# Notebook: a nanobody against Migration and invasion enhancer 1

## The target and its site

The target is Migration and invasion enhancer 1 from Pancrustacea; the sequence used may be only one domain of it.

Target: MTKVDVEYCGVCNYKRKCQELAQTVKSLCPDIDVHCHQGRRGSFEVTINDTLVHSKLQSMAFPDFQDVAQTVKDVDDGKKSPTSVSQQPITDCNLM

The binder is a nanobody, a single antibody domain that reads its target mainly through three loops, CDR1, CDR2 and CDR3. Both chains are numbered sequentially, so antibody numbering schemes do not apply.

Starting binder: QVQLVESGGGSVQAGGSLRLSCAASGVTSSIIFMGWFRQAPGKQREFVAAILVSDGRPYYADSVKGRFTITRDNAKNTMYLQMDSLKPEDTAVYYCNAEDTDGDDYYYNYWGQGTQVTVSS

This is the structural model for those sequences.
């Protein structure tokens, strides 16, 4: 079973982001749970089968949640190994 | 409310150096990251460097590692970006940024007005 883990910053209010990602993954892969863990300040680090596919600490951006979900599906279907996912665009707007 | 004002931009020959400054006001303990992003004409804004405010640890985009150094003077509420070994590809408007945890769902990024950096060959 494909394993999806997220380390997130609790004091940054990133738990809501992890829950949103988990829902996005569930909508495409109903049998896959995303395991959200509080960790380092500033973190939002996504791993699939223990492979890091996104790091907020490195990119200063959240991942594209649909791309994460599609990557999880492809890995779970045996179509590919975990690979880096795209990030959300960085904009000058406070509403995203 | 956080206000950010950049300075120190200008024109320089390739291989040269510049130091950018960002004067910050209204900074509170809810700020997670302070840093720099840049945007060249016709391109998306991209990450350059940031400091995790809680412990001062710096983070850099791969394209600038080893050439740029971010520092912060907490007493002056001023952040600096030392840019060495500049390349024409570094030409962009540089924006100071602060990420705040007090917003609903991470919507509170504060931006300065930008300072132009031009690197000629």
């Amino acid at each position: 079973m494909t394993k999806v883990d997220v380390e997130y910053c609790g004091v940054c209010n990133y738990k809501r982001k992890c829950q949103e990602l988990a829902q996005t993954v569930k909508s495409l892969c109903p049998d896959i749970d995303v395991h959200c863990h509080q960790g380092r300040r500033g973190s939002f680090e996504v791993t699939i089968n223990d492979t890091l596919v996104h790091s907020k600490l490195q990119s200063m951006a959240f991942p594209d949640f649909q791309d994460v979900a599609q990557t999880v599906k492809d890995v779970d279907d045996g179509k590919k190994s975990p690979t880096s996912v795209s990030q959300q665009p960085i904009t000058d707007c406070n509403l995203m | 409310q956080v206000q950010l004002v950049e300075s120190g931009g200008g024109s320089v020959q390739a291989g040269g150096s510049l130091r950018l400054s960002c004067a910050a006001s209204g900074v509170t303990s809810s700020i997670i990251f302070m840093g720099w992003f840049r945007q060249a004409p016709g391109k998306q804004r991209e990450f350059v460097a940031a400091i995790l405010v809680s412990d001062g640890r710096p983070y850099y985009a791969d394209s600038v590692k080893g050439r740029f150094t971010i520092t912060r003077d907490n007493a002056k509420n001023t952040m600096y970006l030392q840019m060495d070994s500049l390349k024409p590809e570094d030409t962009a408007v540089y924006y100071c940024n602060a990420e705040d945890t007090d917003g609903d769902d991470y919507y509170y990024n504060y931006w300065g007005q930008g300072t132009q950096v031009t690197v000629s060959s």

The site mixes helices and loops. Target residues C12, Y14, R16 and K17 lie on helical surface, as do K56, L57 and Q58, then C93 and N94. Loops supply R40, R41 and G42, then S59, M60 and F62, then I90, T91 and D92. The surface is therefore part greasy and part basic. No binding was measured: the structures and the effects described here all come from computation.

## CDR1 and CDR2 around M60

The first variant is F33->M/A50->L. In the starting binder, F33 (CDR1) packs against target G42 and M60, and A50 (CDR2) also rests on M60. F33->M/A50->L / the target: strongly unfavorable, as predicted. The model finds no reliable placement for the variant, so the starting binder stays the current lead. Both new side chains are hydrophobic, like the old ones, and the contacts do not explain the loss.

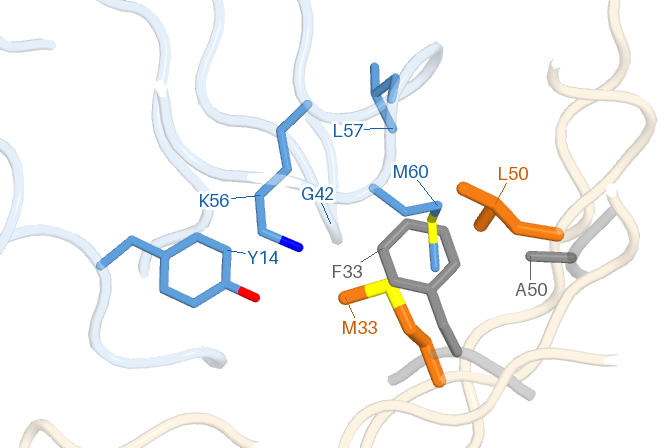
F33->M/A50->L near target residues G42, K56, L57 and M60, with the old side chains gray, the new ones orange and the target's residues blue. Only one of the repeated predictions is pictured each time, with dashes for its possible hydrogen bonds; the description keeps to bonds found in a majority of the models.

The next variant is A50->W/D105->Q/Y106->W. A50 touches M60, while D105 and Y106, both in CDR3, only graze target R16 and M96. If this variant is tested, it should come out far behind the current lead, according to the prediction. Its binding pose is not resolved with confidence. Tryptophan is much larger than alanine, so crowding at position 50 is one possible cause, though the three mutations cannot be separated.

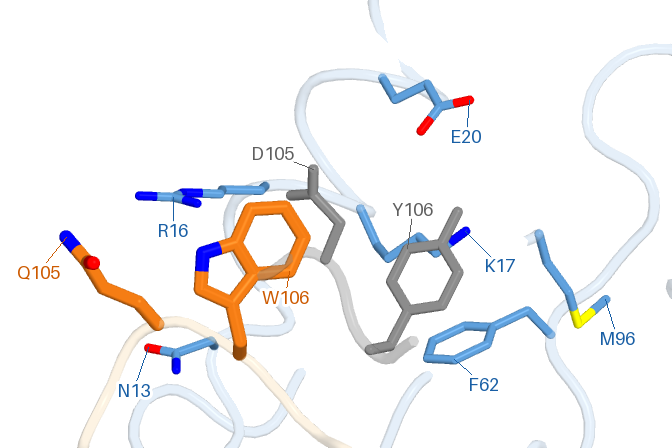
Y106->W and D105->Q laid onto the earlier design's pose, near target residues R16, K17, F62 and M96.

The third variant is F33->I/Y59->F/D105->G. F33 still covers G42 and M60, Y59 (CDR2) packs on target L57 and M60, and D105 sits at the margin of R16. The binder is changed at all three positions, and what follows for predicted binding is a large impairment. No dependable interface emerges. Isoleucine is smaller than phenylalanine and may fill the space by M60 less well, but the other two mutations could share the blame.

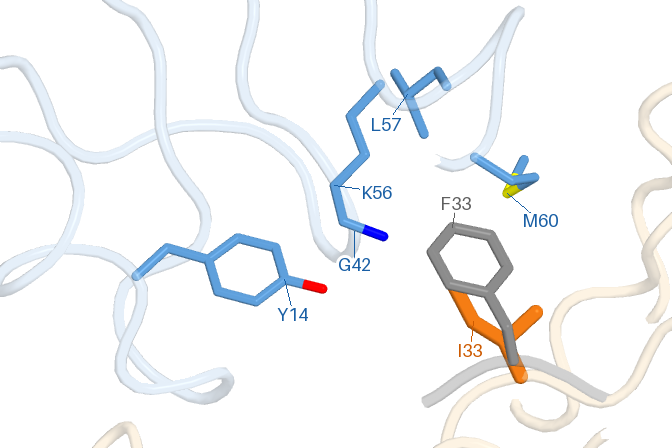
F33->I laid onto the earlier design's pose, near target residues G42, K56, L57 and M60.

## CDR1 and CDR2 between C12 and R41

This variant is I32->L/F33->M/L52->V. In the current lead, I32 packs on target C12, F33 on G42 and M60, and L52 (CDR2) on R41. Predicted binding of the target after these mutations is greatly improved, and the variant becomes the current lead. L32 now reaches Y14 as well as C12, M33 keeps G42 and M60, and V52 touches G42 besides R41. The whole pose shifts: D55 gains R41, N97 gains M60, and the Y107 side chain hydrogen-bonds to the backbone of C12, while R45 loses I90, S54 loses R41 and Y59 loses M60. The wider hydrophobic contact of L32 may contribute, but the gain belongs to the set.

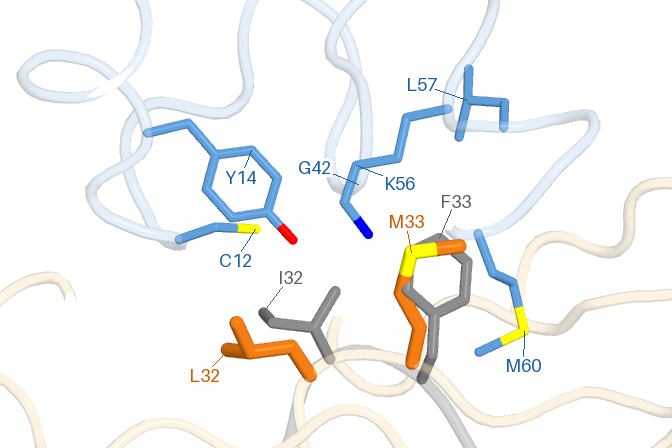
F33->M and I32->L near target residues C12, Y14, G42 and M60.

Next comes G35->L/G103->A/Y110->S. G35 (CDR1) lies at the edge of M60, G103 (CDR3) at the edge of N13, and Y110 (CDR3) packs on target C93 and N94. What is modeled in this case appears to impair predicted binding severely, and the current lead is kept. The variant has no trustworthy pose. Serine lacks the aromatic ring that covers C93 and N94, a plausible cost, although leucine's bulk at position 35 could matter equally.

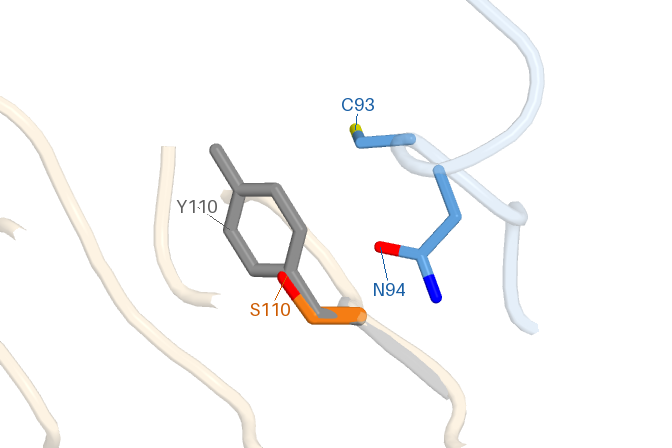
Y110->S laid onto the earlier design's pose, near target residues C93 and N94.

The following variant is M33->N/D55->E/Y59->F. M33 covers G42 and M60, D55 (CDR2) packs on R41, and Y59 packs on L57. M33->N/D55->E/Y59->F / the target: strongly unfavorable, as modeled. The current lead stands, and the variant's contacts cannot be read with confidence. Asparagine puts a polar amide where a greasy side chain met M60, which probably suits that neighbor poorly.

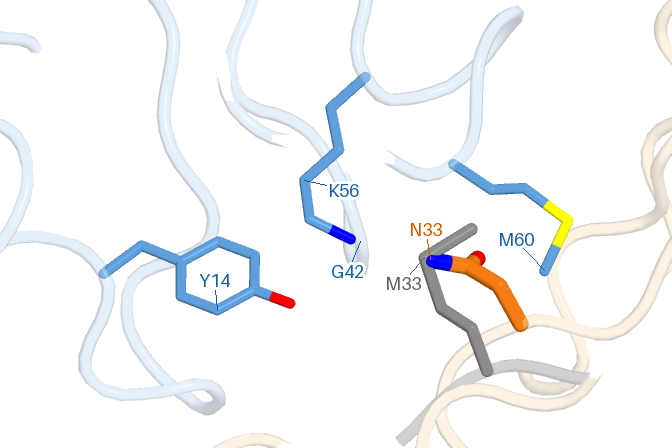
M33->N near target residues Y14, G42, K56 and M60.

## CDR3 along C12 to K17

Here the variant is Y59->S/Y107->R/Y108->V. Y59 packs on L57. Y107 hydrogen-bonds through its side chain to the backbone of C12 and N13 and packs on Y14, K17 and F62, while Y108 packs on C93. If this variant is tested, it should come out far behind the current lead, the model predicts, so nothing is carried forward. S59 hydrogen-bonds to the backbone of L57 and packs on Q58, R107 keeps only Y14, and V108 stays on C93. L32 exchanges Y14 for R41 and G42, M33 loses G42, and V52 loses R41. The binder's R57 also comes near target R40, a pairing of like charges. Arginine at 107 adds positive charge close to K17, which may be unwelcome.

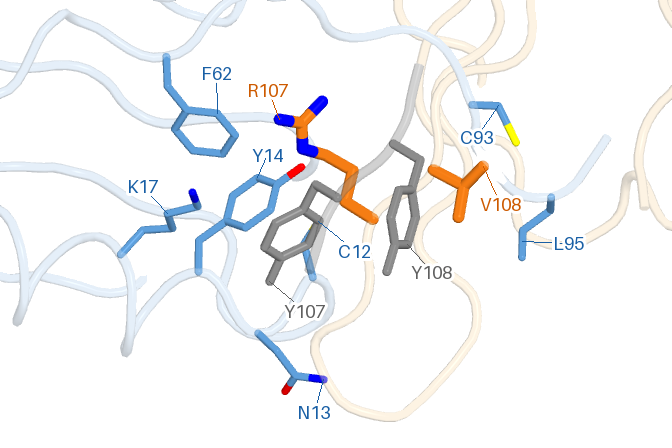
Y107->R and Y108->V near target residues C12, Y14, K17 and C93.

The next variant is D55->S/D105->N. D55 packs on R41 and D105 on R16, so each places an acid beside a target arginine. The binder is changed at both positions, and what follows for predicted binding is no net effect. The current lead is retained. S55 makes only slight contact with R41, while N105 still packs on R16. Asparagine is close to aspartate in size, which may be why that contact survives the loss of charge.

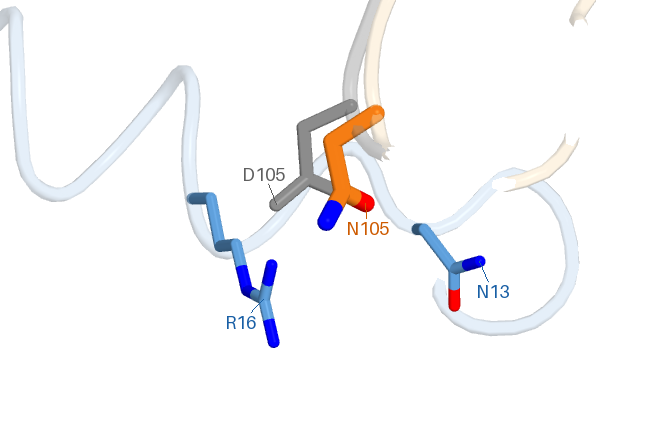
D105->N near target residues N13 and R16.

Then comes G103->D/Y107->G. G103 only skims N13, whereas Y107 holds its hydrogen bonds to the backbone of C12 and N13 and its packing on Y14, K17 and F62. Predicted binding of the target after these mutations is improved, and the variant becomes the current lead. Neither D103 nor G107 holds a stable contact with the target. L32 gains G42, while D55 loses R41. The contacts do not explain a gain that comes with so much lost packing, and the two mutations are not separated.

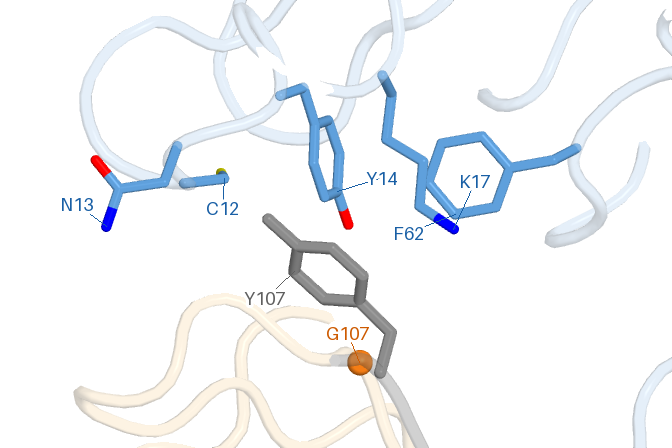
Y107->G near target residues C12, N13, Y14, K17 and F62.

Next is Y59->M/E99->L. Y59 packs on L57; E99 (CDR3) hydrogen-bonds to target Y14 and forms a salt bridge with K56. What is modeled in this case appears to impair predicted binding severely, and the current lead remains. The predicted pose is unreliable. Leucine cannot carry the negative charge that pairs with K56, a likely contributor, though Y59->M may add to the loss.

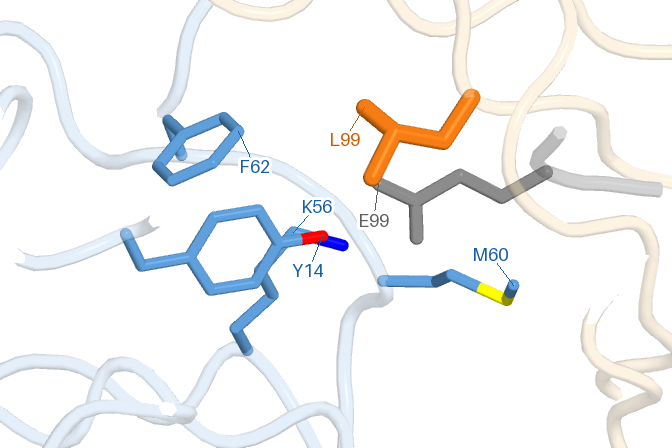
E99->L near target residues Y14, K56, M60 and F62.

## CDR1 beside C12 and G42

This variant is L32->G/G35->A. L32 packs on C12 and G42, and G35 sits lightly against M60. L32->G/G35->A / the target: strongly unfavorable, by prediction. The current lead is unchanged, and the model cannot place the variant securely. Glycine has no side chain to replace leucine's hydrophobic cover, a reasonable but unisolated explanation.

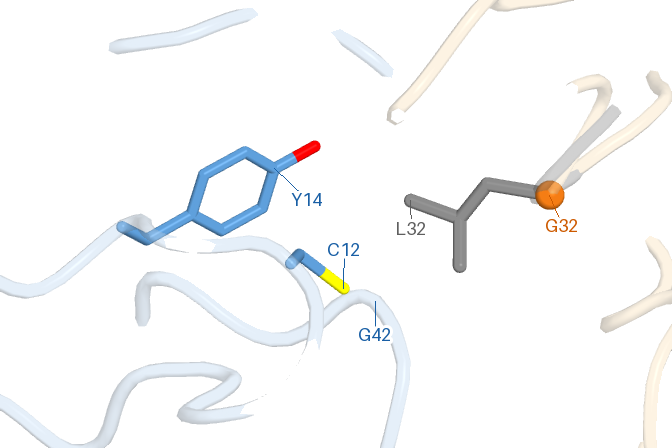
L32->G laid onto the earlier design's pose, near target residues C12, Y14 and G42.

The next variant is L32->W/V52->I/Y110->W. L32 covers C12 and G42, V52 packs on R41, and Y110 packs on C93. If this variant is tested, it should come out far behind the current lead, on the model's estimate. The lead is kept, as no settled interface appears. All three new side chains are larger, so the added bulk may not fit, but the model does not show which one is at fault.

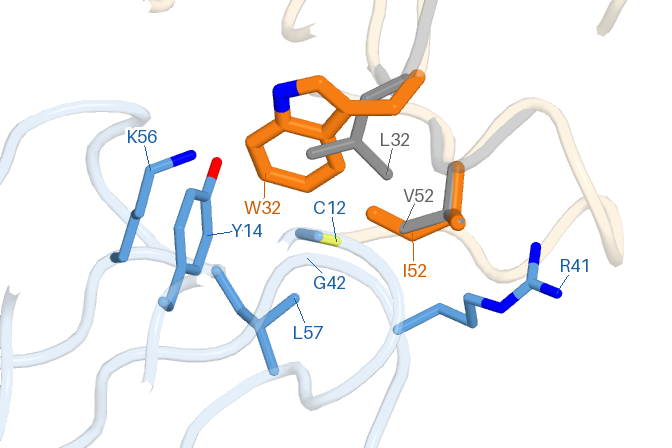
L32->W and V52->I laid onto the earlier design's pose, near target residues C12, R41, G42 and K56.

## CDR3 and CDR2 from C93 to M60

Here the variant is G107->Y/Y108->E. G107 has no stable target contact, while Y108 packs on C93. The binder is changed at these neighboring positions, and what follows for predicted binding is a large impairment. The current lead stays. Y107 regains side-chain hydrogen bonds to the backbone of C12 and N13 and packs on Y14, yet E108 leaves C93 and only brushes N94. Losing the aromatic packing at 108 may cost more than Y107 returns.

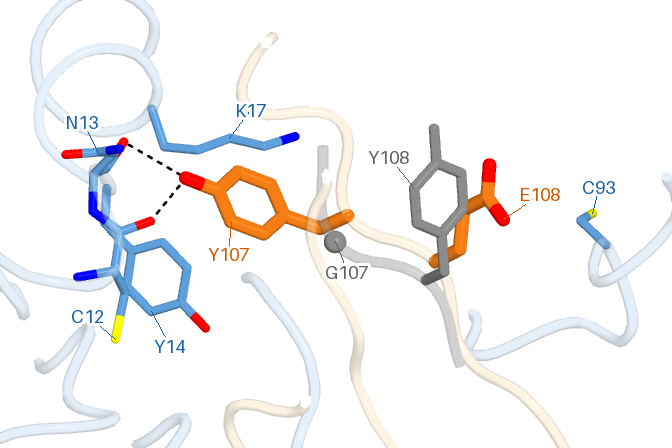
G107->Y and Y108->E near target residues C12, N13, Y14 and C93.

The following variant is A50->L/D104->R. A50 packs on M60; D104 (CDR3) has no stable contact. Predicted binding of the target after these mutations is improved, and the variant becomes the current lead. L50 packs on L57 as well as M60, while R104 remains without a steady partner. M33 exchanges L57 for K56, D55 regains R41, and the backbone of Y60 hydrogen-bonds to Q58; L32 loses G42 and F47 loses M60. Leucine's larger hydrophobic surface plausibly helps, but R104 cannot be ruled in or out.

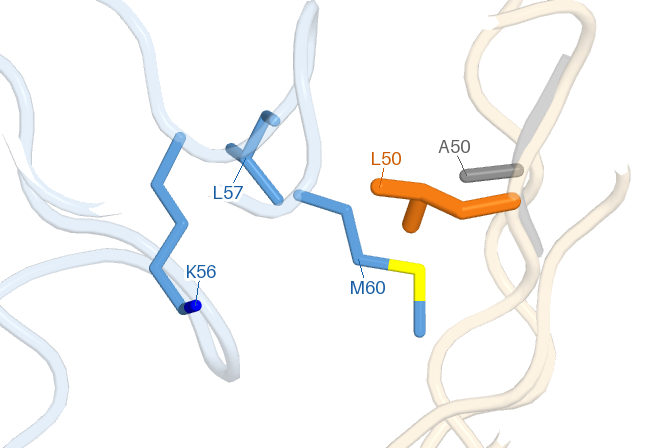
A50->L near target residues K56, L57 and M60.

Next is D55->H/N97->D/Y106->F. D55 packs on R41, N97 (CDR3) packs on M60, and Y106 grazes K17. What is modeled in this case appears to impair predicted binding severely, so the current lead holds. The variant yields no firm pose. Aspartate at 97 sets a charge beside hydrophobic M60, one possible reason among three mutations.

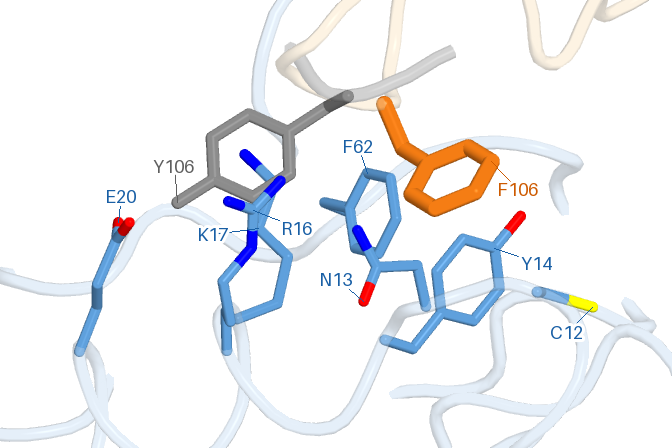
Y106->F laid onto the earlier design's pose, near target residues Y14, R16, K17 and F62.

The last variant is L50->I/E99->G/Y108->L. L50 covers L57 and M60, E99 pairs with K56 and hydrogen-bonds to Y14, and Y108 packs on C93. L50->I/E99->G/Y108->L / the target: strongly unfavorable, as predicted. The current lead is kept, and the variant's interface stays undefined. Glycine removes the charge that meets K56, a likely part of the loss.

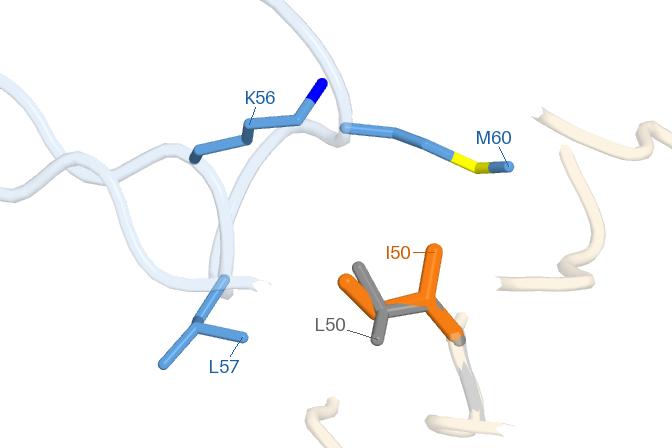
L50->I laid onto the earlier design's pose, near target residues K56, L57 and M60.

## The overall best

The best design is the A50->L/D104->R variant, which also carries I32->L, F33->M, L52->V, G103->D and Y107->G. It is predicted to bind far better than the starting binder, with a confidently modeled interface.

Final binder: QVQLVESGGGSVQAGGSLRLSCAASGVTSSILMMGWFRQAPGKQREFVALIVVSDGRPYYADSVKGRFTITRDNAKNTMYLQMDSLKPEDTAVYYCNAEDTDDRDYGYNYWGQGTQVTVSS

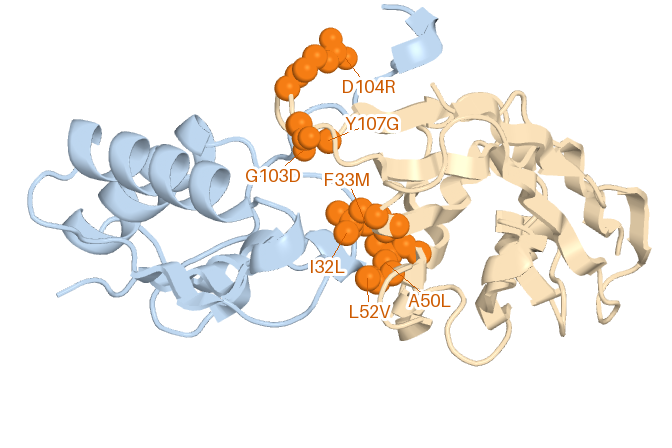
The whole final complex, with the target pale blue, the binder pale orange and the side chains that differ from the start shown as orange spheres.

## What this target wants from a binder

The predictions favor a hydrophobic center edged by well-placed polar contacts. Around target M60, they favor methionine at 33 and leucine at 50, with L50 also covering L57. Context matters, since this same pair fails in the starting background. L32 suits C12 and Y14; glycine and tryptophan there appear only in losing variants. V52 serves beside R41.

E99 is the clearest charged position: it meets K56 and Y14, and both variants that replace it with an uncharged residue lose heavily, though never as single mutations. Tyrosine is the safer choice at 59, 108 and 110, where it covers L57 and C93; every replacement tried there sits in a losing combination. Glycine at 35 also looks worth keeping.

Contact count alone is a poor guide. G107 touches nothing steadily yet arrives with a gain, while arginine or a restored tyrosine there comes with losses. The roles of D103 and R104 remain open. The acids at 55 and 105 look less critical, because D55->S/D105->N is predicted to be neutral, although that was seen only in an earlier background.

W111 and N109 were never varied. They hold the I90 to N94 stretch through packing and hydrogen bonds, so leaving them alone is prudent. What the predictions advise against is a polar side chain at 33, loss of the acid at 99, and extra bulk at 32 or 35.